Nanobody variants against an LppX_LprAFG lipoprotein

Target, an LppX_LprAFG lipoprotein from the Terrabacteria group: MRAVACLGAALLMACSGSANVDATKTLRDGGTAMGQLKTVSATLKLTKEVISIQGFTLVNAKTSVRLPDDSDTIYTVKQQDVSIGLEVVITSGHVYLHVPFSTFQEVTGDQATAFPNMAKLFDPTTGLPAVIPLGKDPKYVSTDQVGGTDSYQIATSYTADQVRSLLSELDASGPVAARVWVGTSDHLIRKATLDGPFGDGGTEAAVEVAISNFNGAVSITSPTP

Starting nanobody: EVQLVESGGGVVQPGGSLRLSCAASGFTVDELVMSWVRQAPGKGPEWVSSIISIGDIKMYADSVKGRFTISRDNSKNTLYLQMNSLRPEDTALYYCAKWEGNDDEFDRSSQGTLVTVSS

A model of the two together, with the target as the first chain:
């Protein structure tokens, strides 16, 4: 709630600031809207510092998801100056891997656990829909355009455990600052940024998540012959 | 300078076994992806097997699955292909490759090792 000063005689109302954005409700509405999705696509990109996975640098991940459990994810991973795409398809409880030159092959057992199912990131009970509303001390920052859509920018923070519960690779040594963009009309989250100590050796790193294709067409089928 | 030197080929009877080696220099074989490729007379290159450092995953073409085993020994900087239950259609020039750059084609810079399976 904010006081608004408005000086127009014909309007007889307080100007500016009468439209309060309840940051807590905005995050809750965002979680609710995201929790109703059946399909979604996202890009996770490192924008500051480096996160290593088993000695290789993650550059980005692009995923398409069909809830509850299907995903098709392309990881761009770098060693020195060479980048390689790893494609992981998870469908019907099976994990399939493609690397350059290969055909898709099923990965089983302990090796399958090296590839998180990106659909879980959007799970309505354990993923972003459940975690986003838990932000500490949320504050409205501004209303921005994200991909042509008016969105409320909310600044907040999450614990290291909350971030790790979404993606174990984001293993922070302390609290993580976040910005979340929630559509003003549809409450869908199109962008989020995380800034915190989850770089190599606990250095400060930044991740941007761009989310799109809400309930859009996706094709996630078993790639094996 | 990157160099790959294959060895261990030869002539064997159907059902026999061979172990191919690929000694690497100028890089370590713990690269993200290392592969074996073969080329039969009159045919184009055929992917045989890859080993991926993430997850330590081994992948095989359907034609060799269950018969061939890829491995590497980082202390010797060497990639291996154990070939069992060999068949006449396994006859080919075998070479190892590391993936380089952003394209999907093999850059063969080695001579390979010839495997001939015949009775």
């Amino acid at each position: 709630m904010r006081a608004v000063a408005c000086l127009g005689a014909a309007l007889l109302m307080a100007c500016s600031g009468s439209a309060n954005v309840d940051a807590t409700k905005t995050l809750r509405d965002g979680g609710t809207a995201m929790g109703q999705l059946k399909t979604v696509s996202a890009t996770l990109k490192l924008t500051k510092e480096v996160i290593s996975i088993q000695g290789f640098t993650l550059v980005n991940a692009k995923t398409s998801v069909r809830l509850p459990d299907d995903s098709d994810t392309i990881y761009t991973v770098k060693q020195q100056d060479v980048s390689i795409g790893l494609e992981v398809v998870i469908t019907s409880g099976h994990v399939y891997l493609h690397v350059p030159f290969s055909t898709f092959q099923e990965v089983t057992g302990d090796q399958a656990t090296a590839f998180p199912n990106m659909a879980k990131l959007f799970d309505p009970t354990t993923g972003l829909p459940a975690v986003i509303p838990l932000g500490k001390d949320p504050k409205y920052v501004s209303t921005d355009q994200v991909g042509g859509t008016d969105s409320y920018q909310i600044a907040t923070s999450y614990t290291a455990d909350q971030v790790r519960s979404l993606l174990s690779e984001l293993d922070a040594s302390g609290p993580v600052a976040a910005r979340v963009w929630v559509g003003t009309s549809d409450h869908l989250i199109r962008k989020a940024t995380l800034d915190g100590p989850f770089g190599d050796g606990g250095t400060e790193a930044a991740v941007e998540v761009a989310i799109s294709n809400f309930n859009g067409a996706v094709s996630i089928t078993s790639p094996t012959p | 300078e990157v160099q790959l030197v294959e060895s261990g080929g030869g002539v064997v009877q159907p059902g026999g076994s061979l172990r191919l080696s690929c000694a690497a220099s100028g890089f370590t074989v713990d690269e993200l992806v290392m592969s074996w490729v073969r080329q039969a007379p009159g045919k184009g290159p055929e992917w045989v097997s890859s080993i991926i450092s993430i997850g330590d995953i081994k992948m095989y073409a359907d034609s060799v699955k269950g018969r061939f085993t890829i491995s590497r020994d980082n202390s010797k900087n060497t990639l291996y292909l154990q070939m069992n239950s060999l068949r006449p259609e396994d006859t080919a020039l075998y070479y190892c490759a590391k993936w380089e750059g952003n394209d999907d084609e093999f850059d063969r810079s080695s001579q390979g090792t010839l495997v001939t399976v015949s009775s």

The site combined a hydrophobic strand surface (target V77, I84 and L97) with loops bearing F56, V99 and F101. Binder CDR1 lay against target F56, V77 and I84, CDR2 reached across to L97 and F115, and CDR3 joined framework W47 around target F101. Numbering is sequential along each chain and follows no antibody scheme.

All structures and changes in binding were computed, with none measured. Each mutant was made from the parent, meaning the best design at that point, and compared with it.

1. L32F/W99D replaced two hydrophobic residues. In CDR1, L32 had rested against target F56, V77 and I84, with a backbone hydrogen bond to Q79; in CDR3, W99 had covered target V82, I84, P100 and F101. The mutant was predicted to engage the target far less strongly than the parent did. F32 met only target Q79, and D99 only I84 and P100. Lost hydrophobic packing was the likely cause, though neither replacement could be singled out.

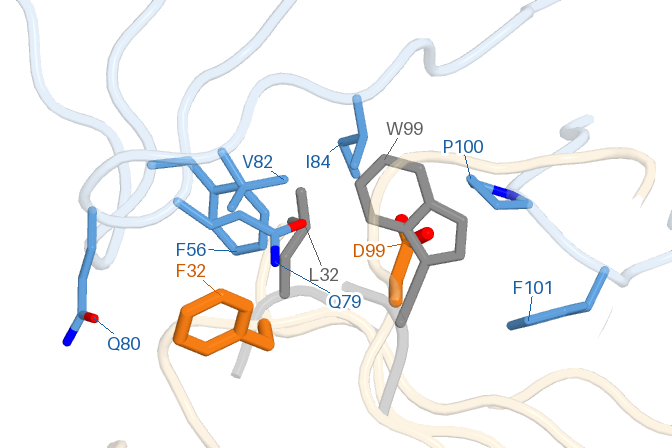
L32F/W99D, with old side chains gray, new ones orange, and target F56, Q79, Q80, V82, I84, P100 and F101 blue. In every panel, a dashed line is a polar contact in that particular model; a bond that most other predictions lack is treated as absent in the text.

2. S35I/N102D changed a serine just past CDR1 that grazed target F101 and a CDR3 asparagine with no stable partner. Modelled binding underperformed the parent's. I35 packed against target F101, while D102 remained free. Crowding at 35 or the new charge at 102 may have outweighed the added packing.

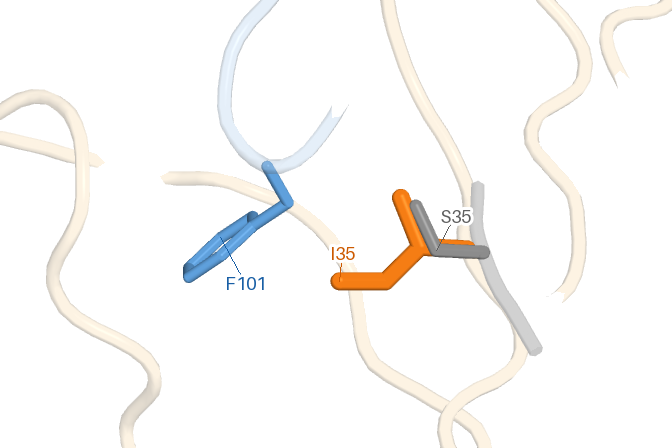
S35I beside target F101.

3. E31N/L32R altered CDR1, where E31 skimmed target F56 and Q79 and L32 occupied the F56/V77/I84 patch. The pair likely made a looser binder than the parent, by prediction. N31 formed a backbone hydrogen bond to target Q79 and R32 bonded to Q80, but the arginine left the patch. Polar contacts apparently could not make up for the leucine's packing.

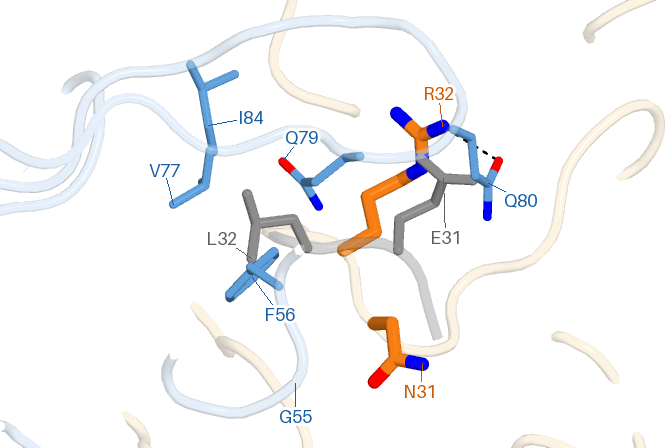
E31N/L32R with target F56, V77, Q79, Q80 and I84.

4. D56Y/M59T changed the CDR2 region. D56 had a backbone hydrogen bond to target Q111, and M59 lay across target L97, V99, S102 and Q105. This mutant was predicted to engage far less strongly than the parent. It could not be placed reliably on the target. Threonine may have been too short to stand in for methionine, but the tyrosine could also have been responsible.

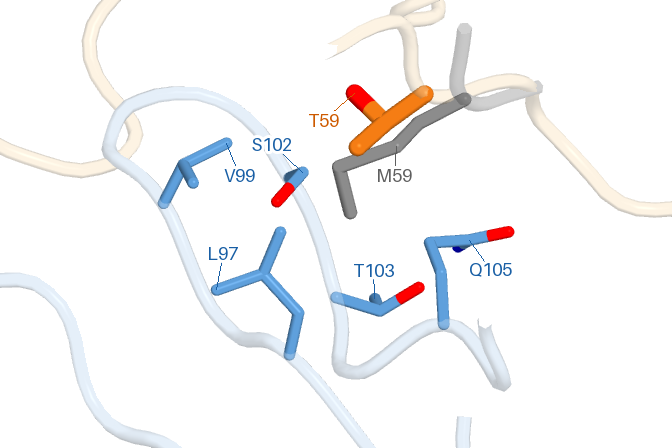
M59T with target L97, V99, S102, T103 and Q105.

5. D103N neutralized a CDR3 residue that had no lasting contact with the target. Computed binding paralleled the parent's. N103 was also unengaged, suggesting that this charge mattered little, although neighboring D104 now leaned on target F101.

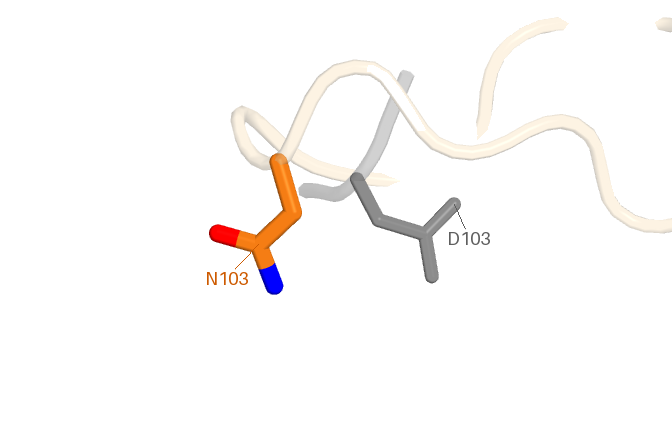
D103N, with no target residue near enough to draw.

6. G101Q added a side chain to a CDR3 glycine that brushed target V82 and S83. The binder was expected to be neither tighter nor looser than the parent. Binder Q101 only grazed target S83, so the extra atoms probably buried little surface.

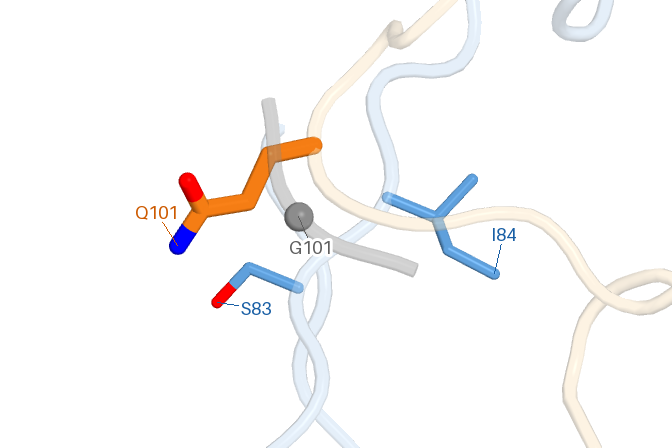
G101Q near target S83 and I84, with the old binder overlaid on the new pose.

7. L32F/D104E enlarged both the leucine on target F56, V77 and I84 and a CDR3 aspartate at the fringe of target F101. Predicted engagement was far weaker than the parent's. No dependable bound arrangement emerged. Suspicion fell on L32F, shared with mutant 1, though this pair did not isolate it.

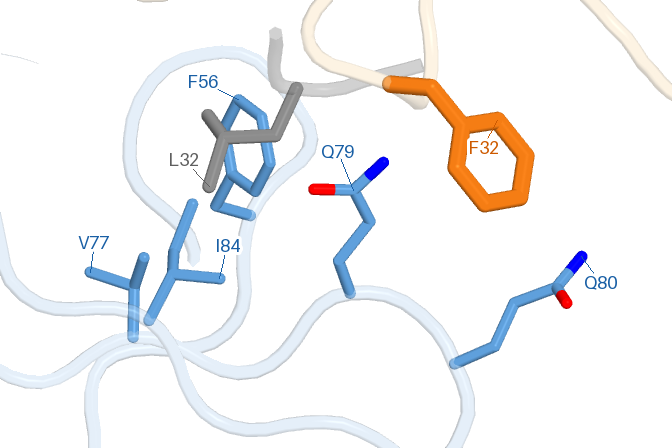
L32F with target F56, V77, Q79, Q80 and I84.

8. E31N/W99Q replaced the glutamate bordering target F56 and Q79 and the tryptophan spanning target V82, I84, P100 and F101. Modelled binding was about level with the parent's. Q99 kept contact with target F101 and hydrogen-bonded to the P100 backbone, while binder N102 bonded to the backbone of target G85. These bonds may have offset the lost aromatic surface.

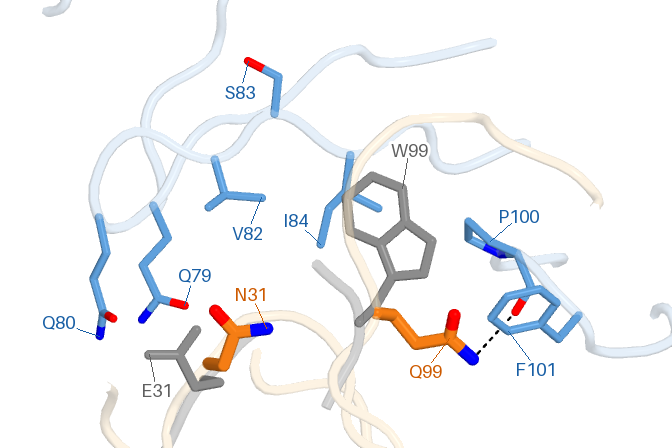
E31N/W99Q with target Q79, Q80, V82, I84, P100 and F101.

9. S53I put a larger, hydrophobic side chain where a CDR2 serine met target F56. The prediction was for a binder neither tighter nor looser than the parent. I53 still lay on target F56 and found no further partner, which may explain the lack of benefit.

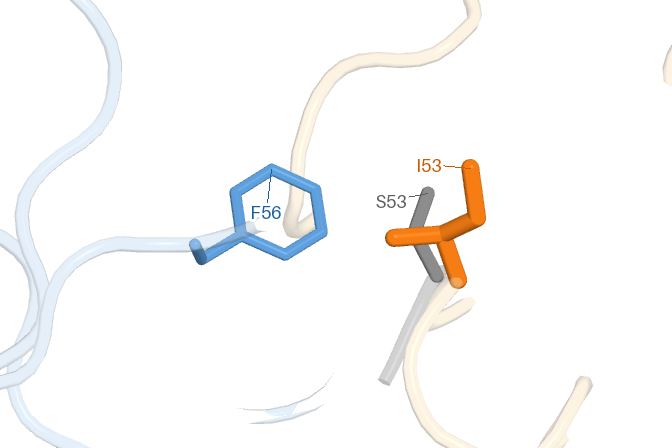
S53I beside target F56.

10. L32F alone replaced the leucine seated against target F56, V77 and I84. The mutant was computed to engage far less strongly than the parent did. Its position on the target was uncertain. This replacement was sufficient for a loss like those of mutants 1 and 7, probably because a rigid ring could not fit where the branched leucine did.

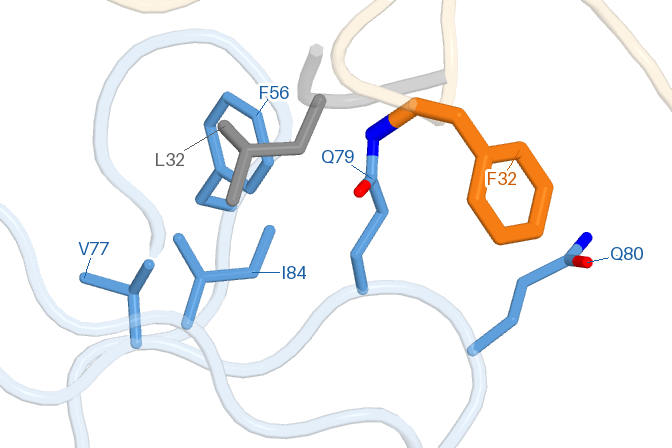
L32F among target F56, V77, Q79, Q80 and I84.

11. E100V exchanged a CDR3 acid, in faint contact with target V82, for a small hydrophobic residue. Predicted binding roughly matched the parent's. V100 touched target V82 just as lightly, apparently too peripheral to profit from a nonpolar partner.

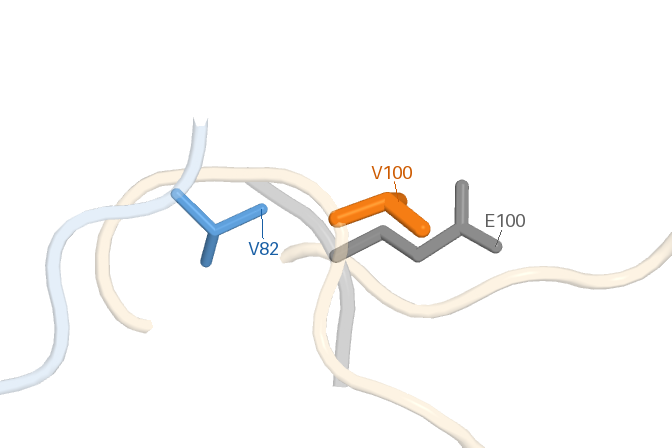
E100V beside target V82.

12. N102H/E105M changed two CDR3 residues, the first without a regular partner and the second just reaching target F101. In the model, the pair made the binder neither tighter nor looser than the parent. H102 stayed free and M105 settled against target F101, but binder V33 lost target V99. The gain and loss may have cancelled.

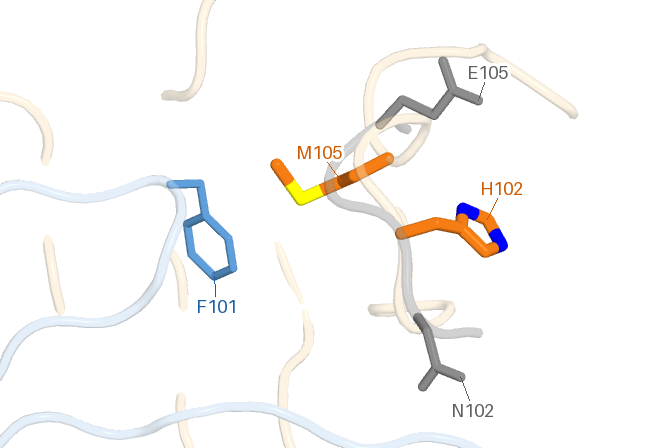
N102H/E105M with target F101, the old binder overlaid on the new pose.

13. L32S/E100N shortened the leucine on target F56, V77 and I84 and neutralized the glutamate near target V82. The mutant was predicted to engage far less strongly than the parent, still the starting design. S32 merely brushed target Q79, and N100 had no stable contact. Since E100V had been tolerated, the serine was the likelier cause. Smaller, aromatic and charged residues all seemed unable to reproduce leucine's fit.

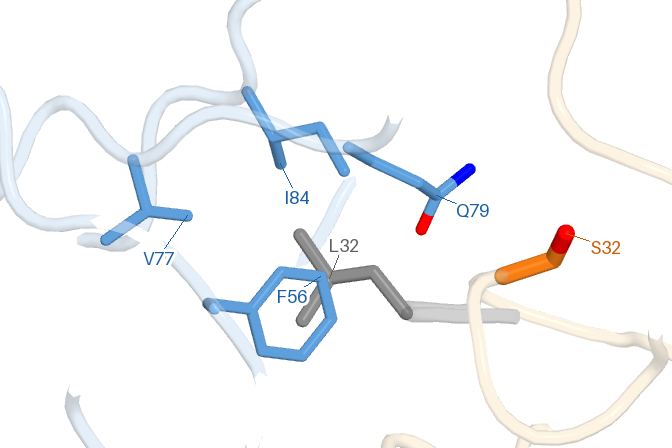
L32S with target F56, V77, Q79 and I84.

14. E31R/E105A removed two marginal acids, one near target F56 and Q79 and the other near target F101. Computed binding outperformed the parent's, and this mutant became the parent. Both new side chains made only light contact. Elsewhere, binder framework residues V37 and P45 closed on target F101, and binder N102 hydrogen-bonded to the backbone of target G85. Better seating may have helped, but neither replacement could be credited alone, and earlier mutants lacking either acid had shown no gain.

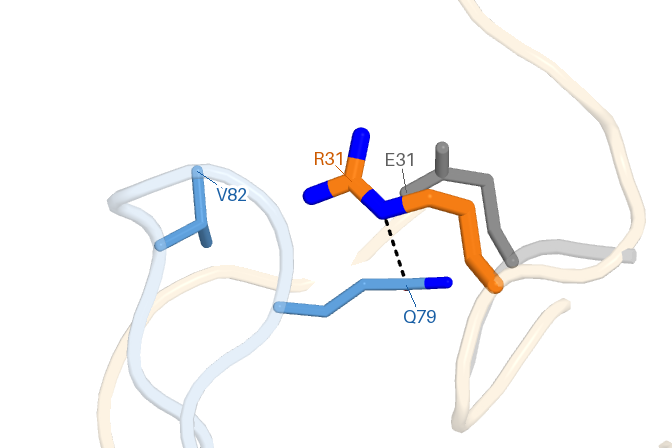
E31R near target Q79 and V82.

15. I52V trimmed a methyl group from the CDR2 residue lying on target V99. It was predicted to make a tighter binder than the parent and was carried forward. V52 rested on target L97 instead. The smaller side chain may have let CDR2 sit more comfortably against the strand while keeping the contact hydrophobic.

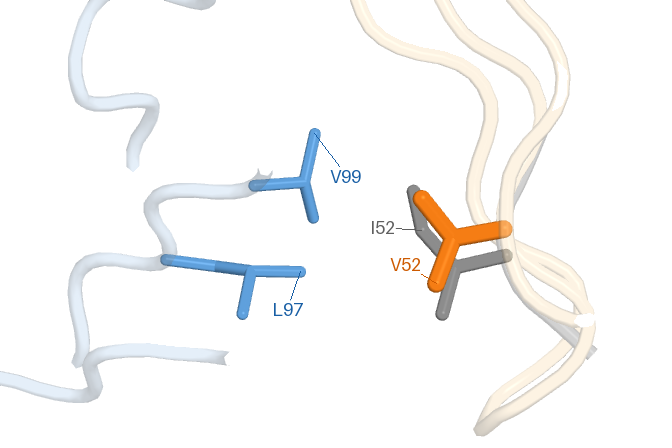
I52V with target L97 and V99.

16. R31L replaced the CDR1 arginine, which loosely bordered target Q79, Q80 and V82. The mutant was modelled to engage more strongly than the parent did, and took its place. L31 packed against target Q80, and binder D30 gained a hydrogen bond to the same glutamine. Leucine probably offered Q80 a steadier surface than the polar residues tried here.

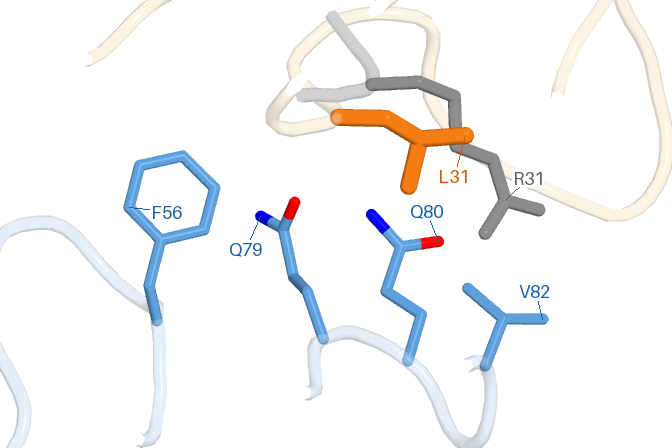
R31L with target F56, Q79, Q80 and V82.

17. S50R introduced a long, charged side chain at the base of CDR2, where serine had just reached target V99. Predicted binding fell far below the parent's, and the replacement was dropped. No reliable complex was obtained. Arginine plausibly had neither room nor a charge partner beside this hydrophobic stretch of loop.

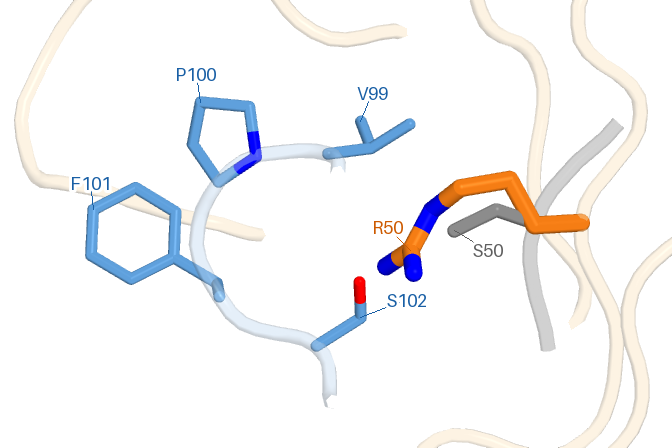
S50R with target V99, P100, F101 and S102.

The best design overall carried E31L/I52V/E105A. Its predicted binding was far better than that of the starting nanobody, and its interface was modelled with confidence.

Final sequence: EVQLVESGGGVVQPGGSLRLSCAASGFTVDLLVMSWVRQAPGKGPEWVSSIVSIGDIKMYADSVKGRFTISRDNSKNTLYLQMNSLRPEDTALYYCAKWEGNDDAFDRSSQGTLVTVSS

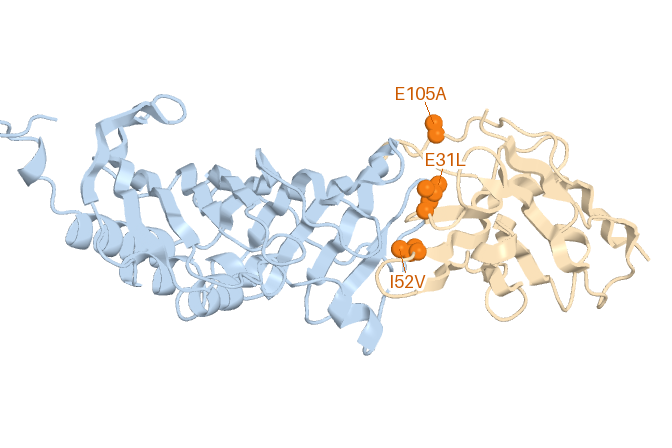
The final complex, with the target pale blue, the binder pale orange and the E31L/I52V/E105A side chains as orange spheres.

The predictions favored closely fitting hydrophobic side chains. The clearest requirement was leucine at binder position 32, against target F56, V77, I84 and L86. Leucine was also preferred at 31, beside target Q80, and valine at 52, on target L97. Binder I54, I57 and M59 together covered target L97, V99, V107 and F115, while binder V37, P45, W47, W99 and F106 surrounded target F101. Glutamine was tolerated at 99, and alanine was retained at 105, each tested only in a pair. Hydrogen bonds to target Q79, Q80, S83, G85, Q105 and Q111, many through backbone atoms, supported this packing.

The predictions argued against phenylalanine at binder position 32 and arginine at 50 and, from paired replacements, against serine or arginine at 32, D56Y/M59T and S35I/N102D. The single replacements at binder positions 53, 100, 101 and 103 made little predicted difference.